Biochemist: Which surface of this cupin domain-containing protein from Actinomycetota does the 64-residue minibinder cover?

The target is: MNVDDVIEMLGLEPLPQEGGMWTQTWRDERSSAIYFVMRPGDFSALHRLPGPELWHHYAGAAVEMLLLAPDGTVSRPVLGDDLARGQRPMVAVPAGVWMAATTTGDWSLTGATLAPAYQDDDLDMGDPDELTEAYPEAAADIARFTRGPA

The starting binder is: MEYTEKQVRNVTNYMKYFRYQMAAEGIDDLAGIDFDELTVEEQLEIARKYDPELAEFLEKILRR

Here is the predicted structure of the unmutated complex.
Amino acid sequence: MNVDDVIEMLGLEPLPQEGGMWTQTWRDERSSAIYFVMRPGDFSALHRLPGPELWHHYAGAAVEMLLLAPDGTVSRPVLGDDLARGQRPMVAVPAGVWMAATTTGDWSLTGATLAPAYQDDDLDMGDPDELTEAYPEAAADIARFTRGPA
Amino acid sequence: MEYTEKQVRNVTNYMKYFRYQMAAEGIDDLAGIDFDELTVEEQLEIARKYDPELAEFLEKILRR
Repeated sequence: MNVDDVIEMLGLEPLPQEGGMWTQTWRDERSSAIYFVMRPGDFSALHRLPGPELWHHYAGAAVEMLLLAPDGTVSRPVLGDDLARGQRPMVAVPAGVWMAATTTGDWSLTGATLAPAYQDDDLDMGDPDELTEAYPEAAADIARFTRGPA
Repeated sequence: MEYTEKQVRNVTNYMKYFRYQMAAEGIDDLAGIDFDELTVEEQLEIARKYDPELAEFLEKILRR
């Protein structure tokens, strides 16, 4: 099964305000969840939310993540199923942490769960210049995650 | 057009990310542009010129 089949079968569409392909799978007053597909060339713009975002790996290649915490901490978890290599199938991104993600292969199928449920006014897109100044050790990764594939 | 401050900031930051993407592909056409000084409509015109799919996406987020 190729990624075009996944996109069609799941009814995915371009994600507003971020890269990739998505659809909402669940929503009520307490939480929301999506499918999210990334391909090479789907950039993952740095964003943050006022609540936690739980990322889930479902299929395809592992996903590299870049997390920029308010205390200055930079981390690079890998969302995937190769536990022996330190990958984890679920990564929780705390509220207020800037996050970006990119696939490491031909495609990745992920999900994201938000509690409380996603609202458009919650999304804060990061200014890449300001974030490079605030997190100088992550400057190369900020550039890489905003470039897409070379 | 009446856009919220957050809508304007998000569009501008998407255009800054797009400039990084173009530069990584060796296209410097957007270098030196101060997106913070452009109107949303000016930014959409740039997006339409270089990436019509991005422009359509930005238009959708502005209509919320």

Structural biologist: The patch in question combines loops from early in the chain with helical stretches and loops near the C-terminus, though the starting binder has no reliable placement. Structures and outcomes here are all computed, each effect judged from the predicted interface with nothing measured at the bench.

Biochemist: What does R9W do, in the binder's first helix?

Structural biologist: It underperforms the starting design, our baseline, in silico. A bulky aromatic replaces a positive charge, but neither version docks convincingly, so contacts cannot explain it.

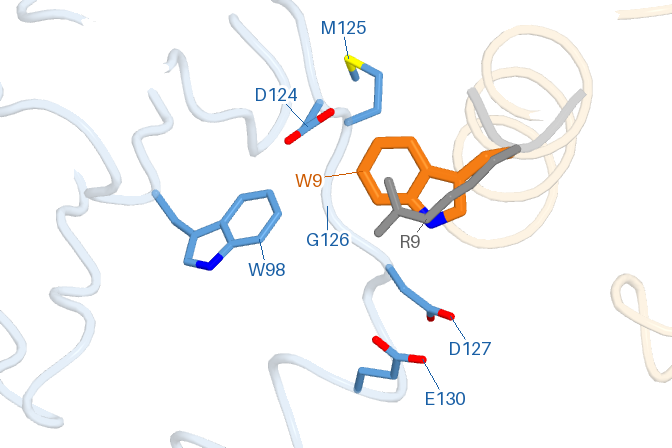
R9W near target W98, D124 and M125, with the old side chain gray, the new one orange and target residues blue. Only one of the repeated predictions is pictured each time, with dashes for its possible hydrogen bonds; the text goes by what most predictions agree on, which may be fewer bonds.

Biochemist: And K16R, along the same helix?

Structural biologist: Computed binding goes down, although the charge is conserved. Placement remains too uncertain to say why.

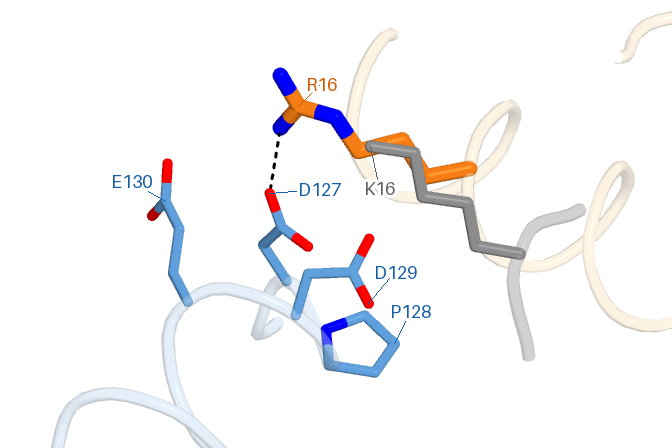
K16R with target D127, P128 and D129.

Biochemist: What about Q21E?

Structural biologist: Predicted binding hardly changes. Turning this first-helix amide into an acid leaves the pose unresolved, and Q21 stays.

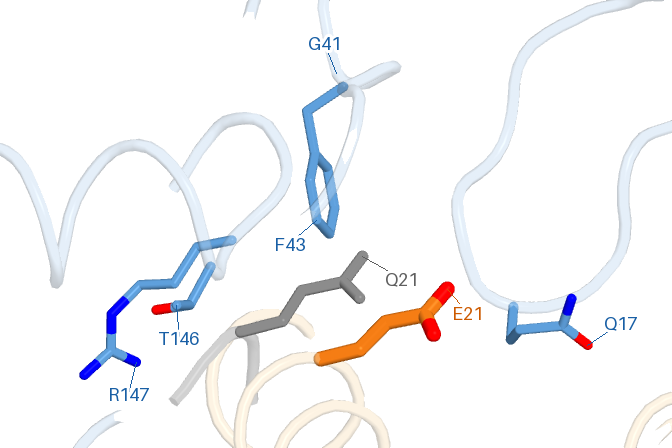
Q21E with target Q17, T146 and R147.

Biochemist: F57Y, in the third helix?

Structural biologist: The candidate is about level with the baseline in silico. The added hydroxyl brings no dependable pose and is not kept.

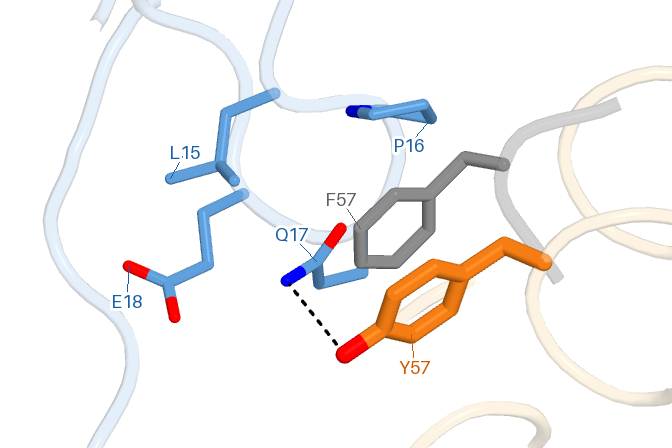
F57Y with target P16, Q17 and E18.

Biochemist: How does R9K fare?

Structural biologist: Computed binding holds steady, and R9 remains. Since lysine is tolerated and tryptophan is not, positive charge may matter here, though there are no trustworthy contacts to check.

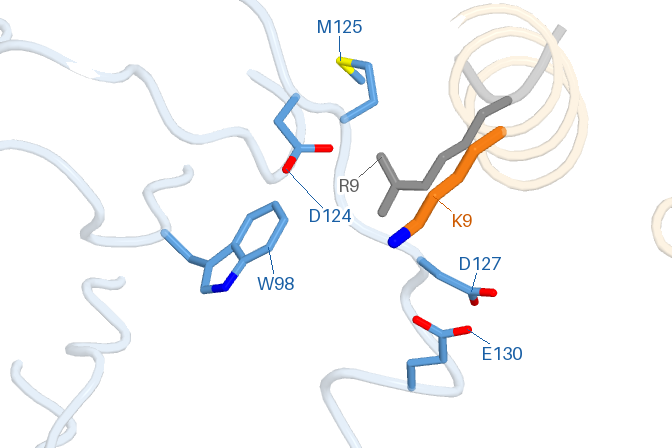
R9K with target D124, D127 and E130.

Biochemist: What about K16T+Y17M+F57Y?

Structural biologist: Together they are predicted to impair binding, still without a clear pose. F57Y alone is neutral, which casts suspicion on losing the first helix's lysine or tyrosine, without separating them.

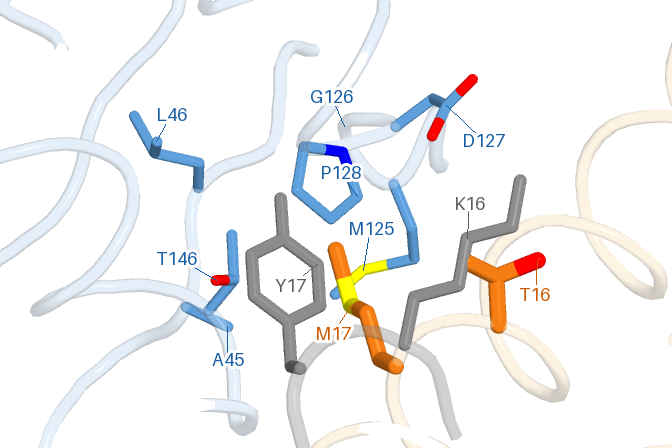
K16T and Y17M with target L46, G126 and D127.

Biochemist: And N13K?

Structural biologist: It underperforms in silico. The first helix gains a long, charged side chain, but the uncertain docking offers no explanation.

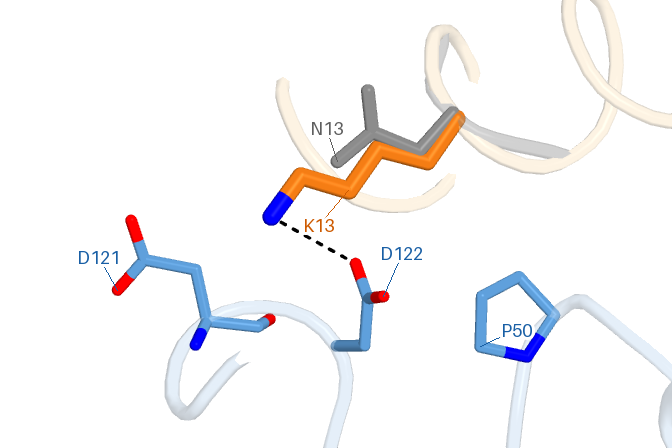
N13K, with the binders superposed, near target P50, D121 and D122.

Biochemist: What happens with Y20R+Q21Y+R64T?

Structural biologist: Computed binding goes up sharply, and this candidate becomes the baseline. The binder now has a well-defined pose. On its first helix, R20 lies against target P128, T146 and R147, while Y21 covers target G148, P149 and A150, small residues that plausibly suit a flat ring. The binder's terminal T64 touches target D120. This comparison cannot credit any single edit.

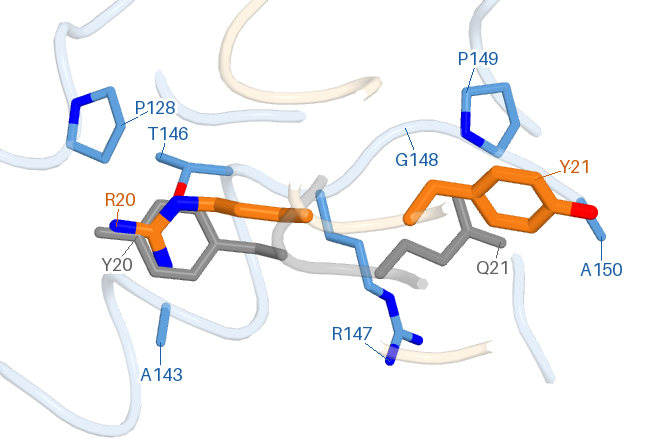
Y20R and Q21Y with target P128, T146, R147 and P149.

Biochemist: From there, what does N10K do?

Structural biologist: It is predicted to impair binding severely. Binder N10 hydrogen-bonds to the backbone of target L123 and M125 and rests against M125. Lysine cannot both donate and accept hydrogen bonds as an amide does, which may be why the pose becomes unreliable.

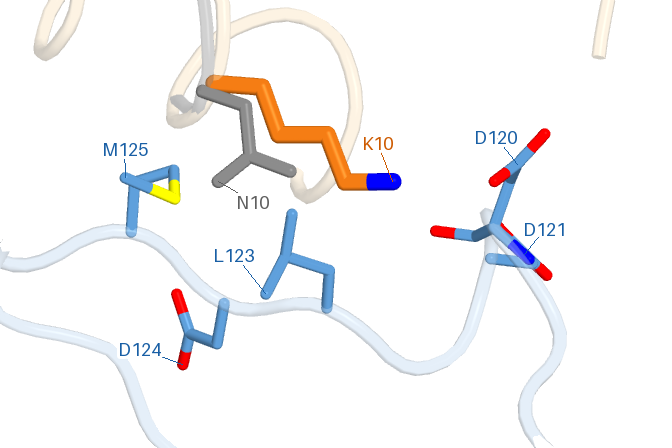
N10K, with the binders superposed, near target L123, D124 and M125.

Biochemist: And K6M, a turn earlier?

Structural biologist: Computed binding drops steeply. Binder K6 donates hydrogen bonds to the backbone of target D121 and D122. Methionine has similar reach but no donor, a likely reason the binder no longer settles in place.

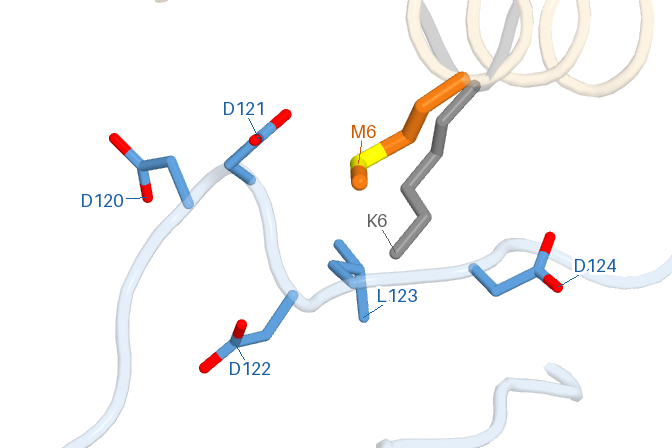
K6M, with the binders superposed, near target D121 and D122.

Biochemist: What about R9M+Y14N+F57W?

Structural biologist: That candidate underperforms badly in silico and has no dependable placement. In the baseline, binder R9 forms a salt bridge with target D124, Y14 hydrogen-bonds to target E18 and touches M125, and F57 sits against target P16 and Q17. Any of these edits could be responsible.

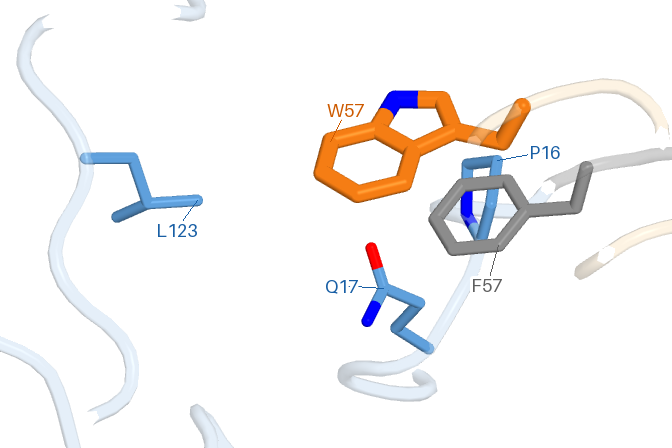
F57W with target P16, Q17 and L123.

Biochemist: How does N13V fare?

Structural biologist: It outperforms the baseline in silico and is carried forward. Asparagine hydrogen-bonds to the target's M125 backbone and contacts G126 and D127. Valine gives up that bond but nestles against all three residues. A compact nonpolar group seems to suit this spot, consistent with the setback for lysine, although that comes from a different background.

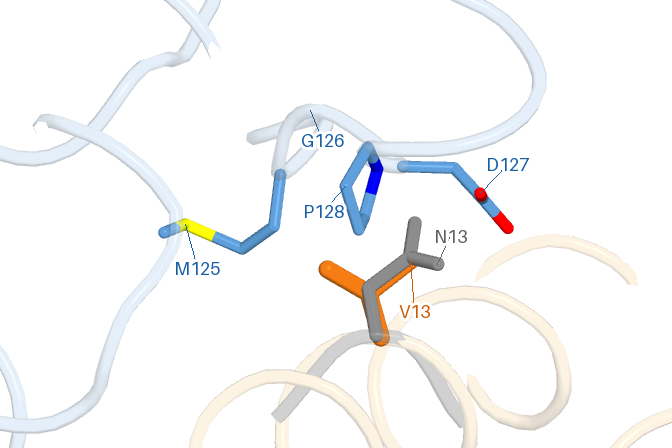
N13V with target M125, G126 and D127.

Biochemist: What about the reversal T64R?

Structural biologist: Computed binding is essentially unchanged, so T64 stays. Arginine keeps the contact with target D120 and adds a salt bridge to it; elsewhere, binder R20 gains target T146 and binder Y14 loses target Q17. An ion pair at a chain end may be worth little. This also suggests the earlier triple edit owes its gain to position 20, 21 or both.

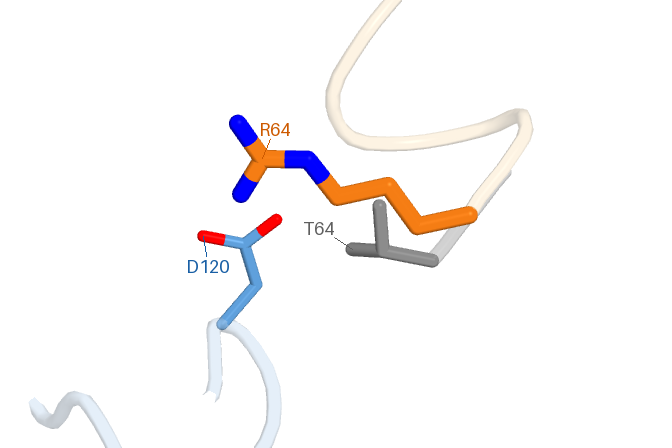
T64R with target D120.

Biochemist: And Y14E+R20E+T64W?

Structural biologist: Predicted binding falls a long way, and the binder shifts. Position 14 trades target Q17 and M125 for a salt bridge with R48. Position 20 leaves target P128 and R147 and only grazes A95. W64 lies against target E130, L131 and A134, hydrogen-bonding to the E130 backbone. Binder K6 and Y17 lose their bonds to the target backbone at D122 and L46, and binder N10 no longer rests on M125. Added acids may suit this aspartate-rich site poorly, but the edits cannot be disentangled.

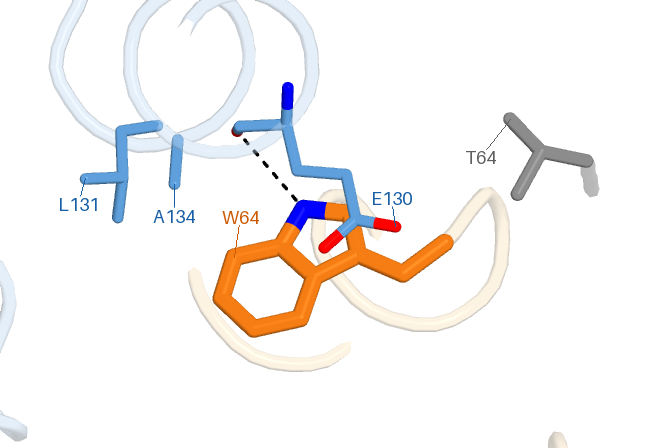
T64W, with the binders superposed, near target E130, L131 and A134.

Biochemist: What does Y14T do alone?

Structural biologist: It greatly underperforms in silico. Tyrosine leans on target Q17 and M125, whereas threonine only brushes those and F43. Binder K6 gains a hydrogen bond to the target's L123 backbone, but that does not compensate. The short side chain probably leaves the ring's space unfilled.

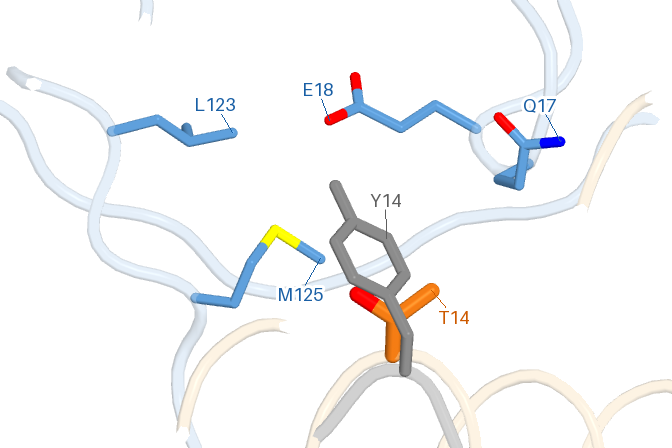
Y14T with target Q17, E18 and M125.

Biochemist: And Y21M?

Structural biologist: It makes little difference to computed binding, and Y21 is retained. Methionine still covers target G148 and A150 but misses P149. Binder R20 gains a hydrogen bond to the target's T146 backbone, while binder Y14 loses target Q17. Apparently a ring is not essential here.

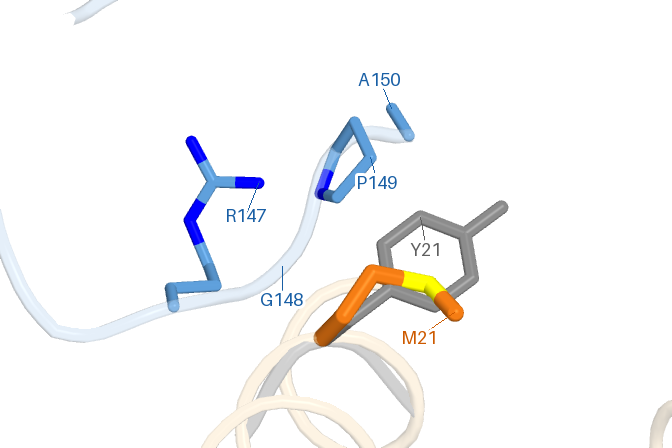
Y21M with target G148, P149 and A150.

Biochemist: What about N10Q?

Structural biologist: It is predicted to improve binding and joins the baseline. Glutamine keeps the backbone hydrogen bond and packing at target M125, gives up the bond to L123, and both touches and hydrogen-bonds to D124. Binder K6 switches a backbone bond from target D122 to L123, and R20 gains target T146, while Y14 and T64 lose target Q17 and D120, respectively. Given the lysine result, the benefit probably comes from extra reach with the amide preserved.

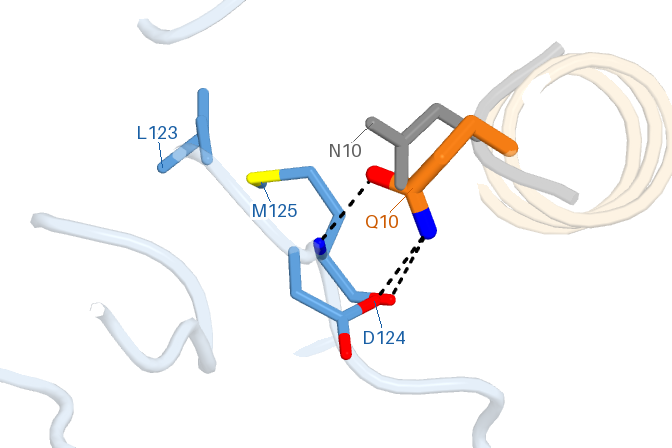
N10Q with target L123, D124 and M125.

Biochemist: Which design comes out best overall?

Structural biologist: The one carrying N10Q+N13V+Y20R+Q21Y+R64T, which far outperforms the start in silico and has a confidently predicted interface.

Its sequence is: MEYTEKQVRQVTVYMKYFRRYMAAEGIDDLAGIDFDELTVEEQLEIARKYDPELAEFLEKILRT

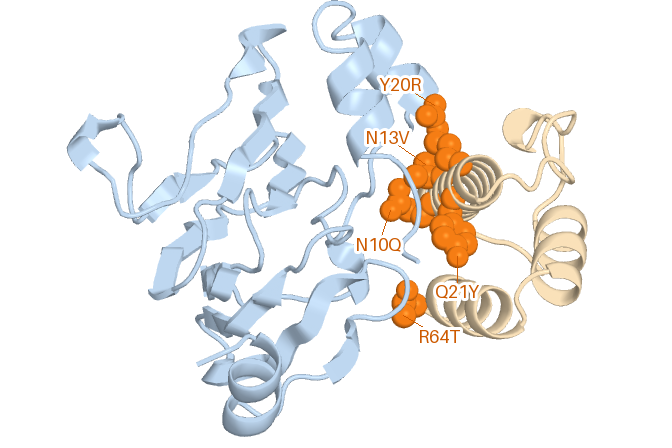
The whole final complex, with the target pale blue, the binder pale orange and side chains that differ from the start as orange spheres.

Biochemist: So what does this target want from a binder?

Structural biologist: The predictions favor a helix running along the target's acidic stretch from D121 to D129. It offers a hydrogen-bond donor at K6, a long amide at Q10, a compact nonpolar group at V13 and a large ring at Y14 against target M125. Positive charges complement the site, with binder R9 pairing with target D124, and binder K16 with target D127 and D129.

Binder Y17 hydrogen-bonds to the target backbone at L46, G126 and G148, though no candidate edits it alone. R20 and a sizeable residue at 21, tyrosine or methionine, cover the target's C-terminal loop, while L54 and F57 on the third helix meet the target loop around Q17. Position 64 accepts threonine or arginine.

The predictions disfavor methionine at 6, lysine at 10 or 13, and a short side chain at 14. Extra acids facing the site also look risky, especially as binder D36 already sits near target D127 and D129, but that remains an inference.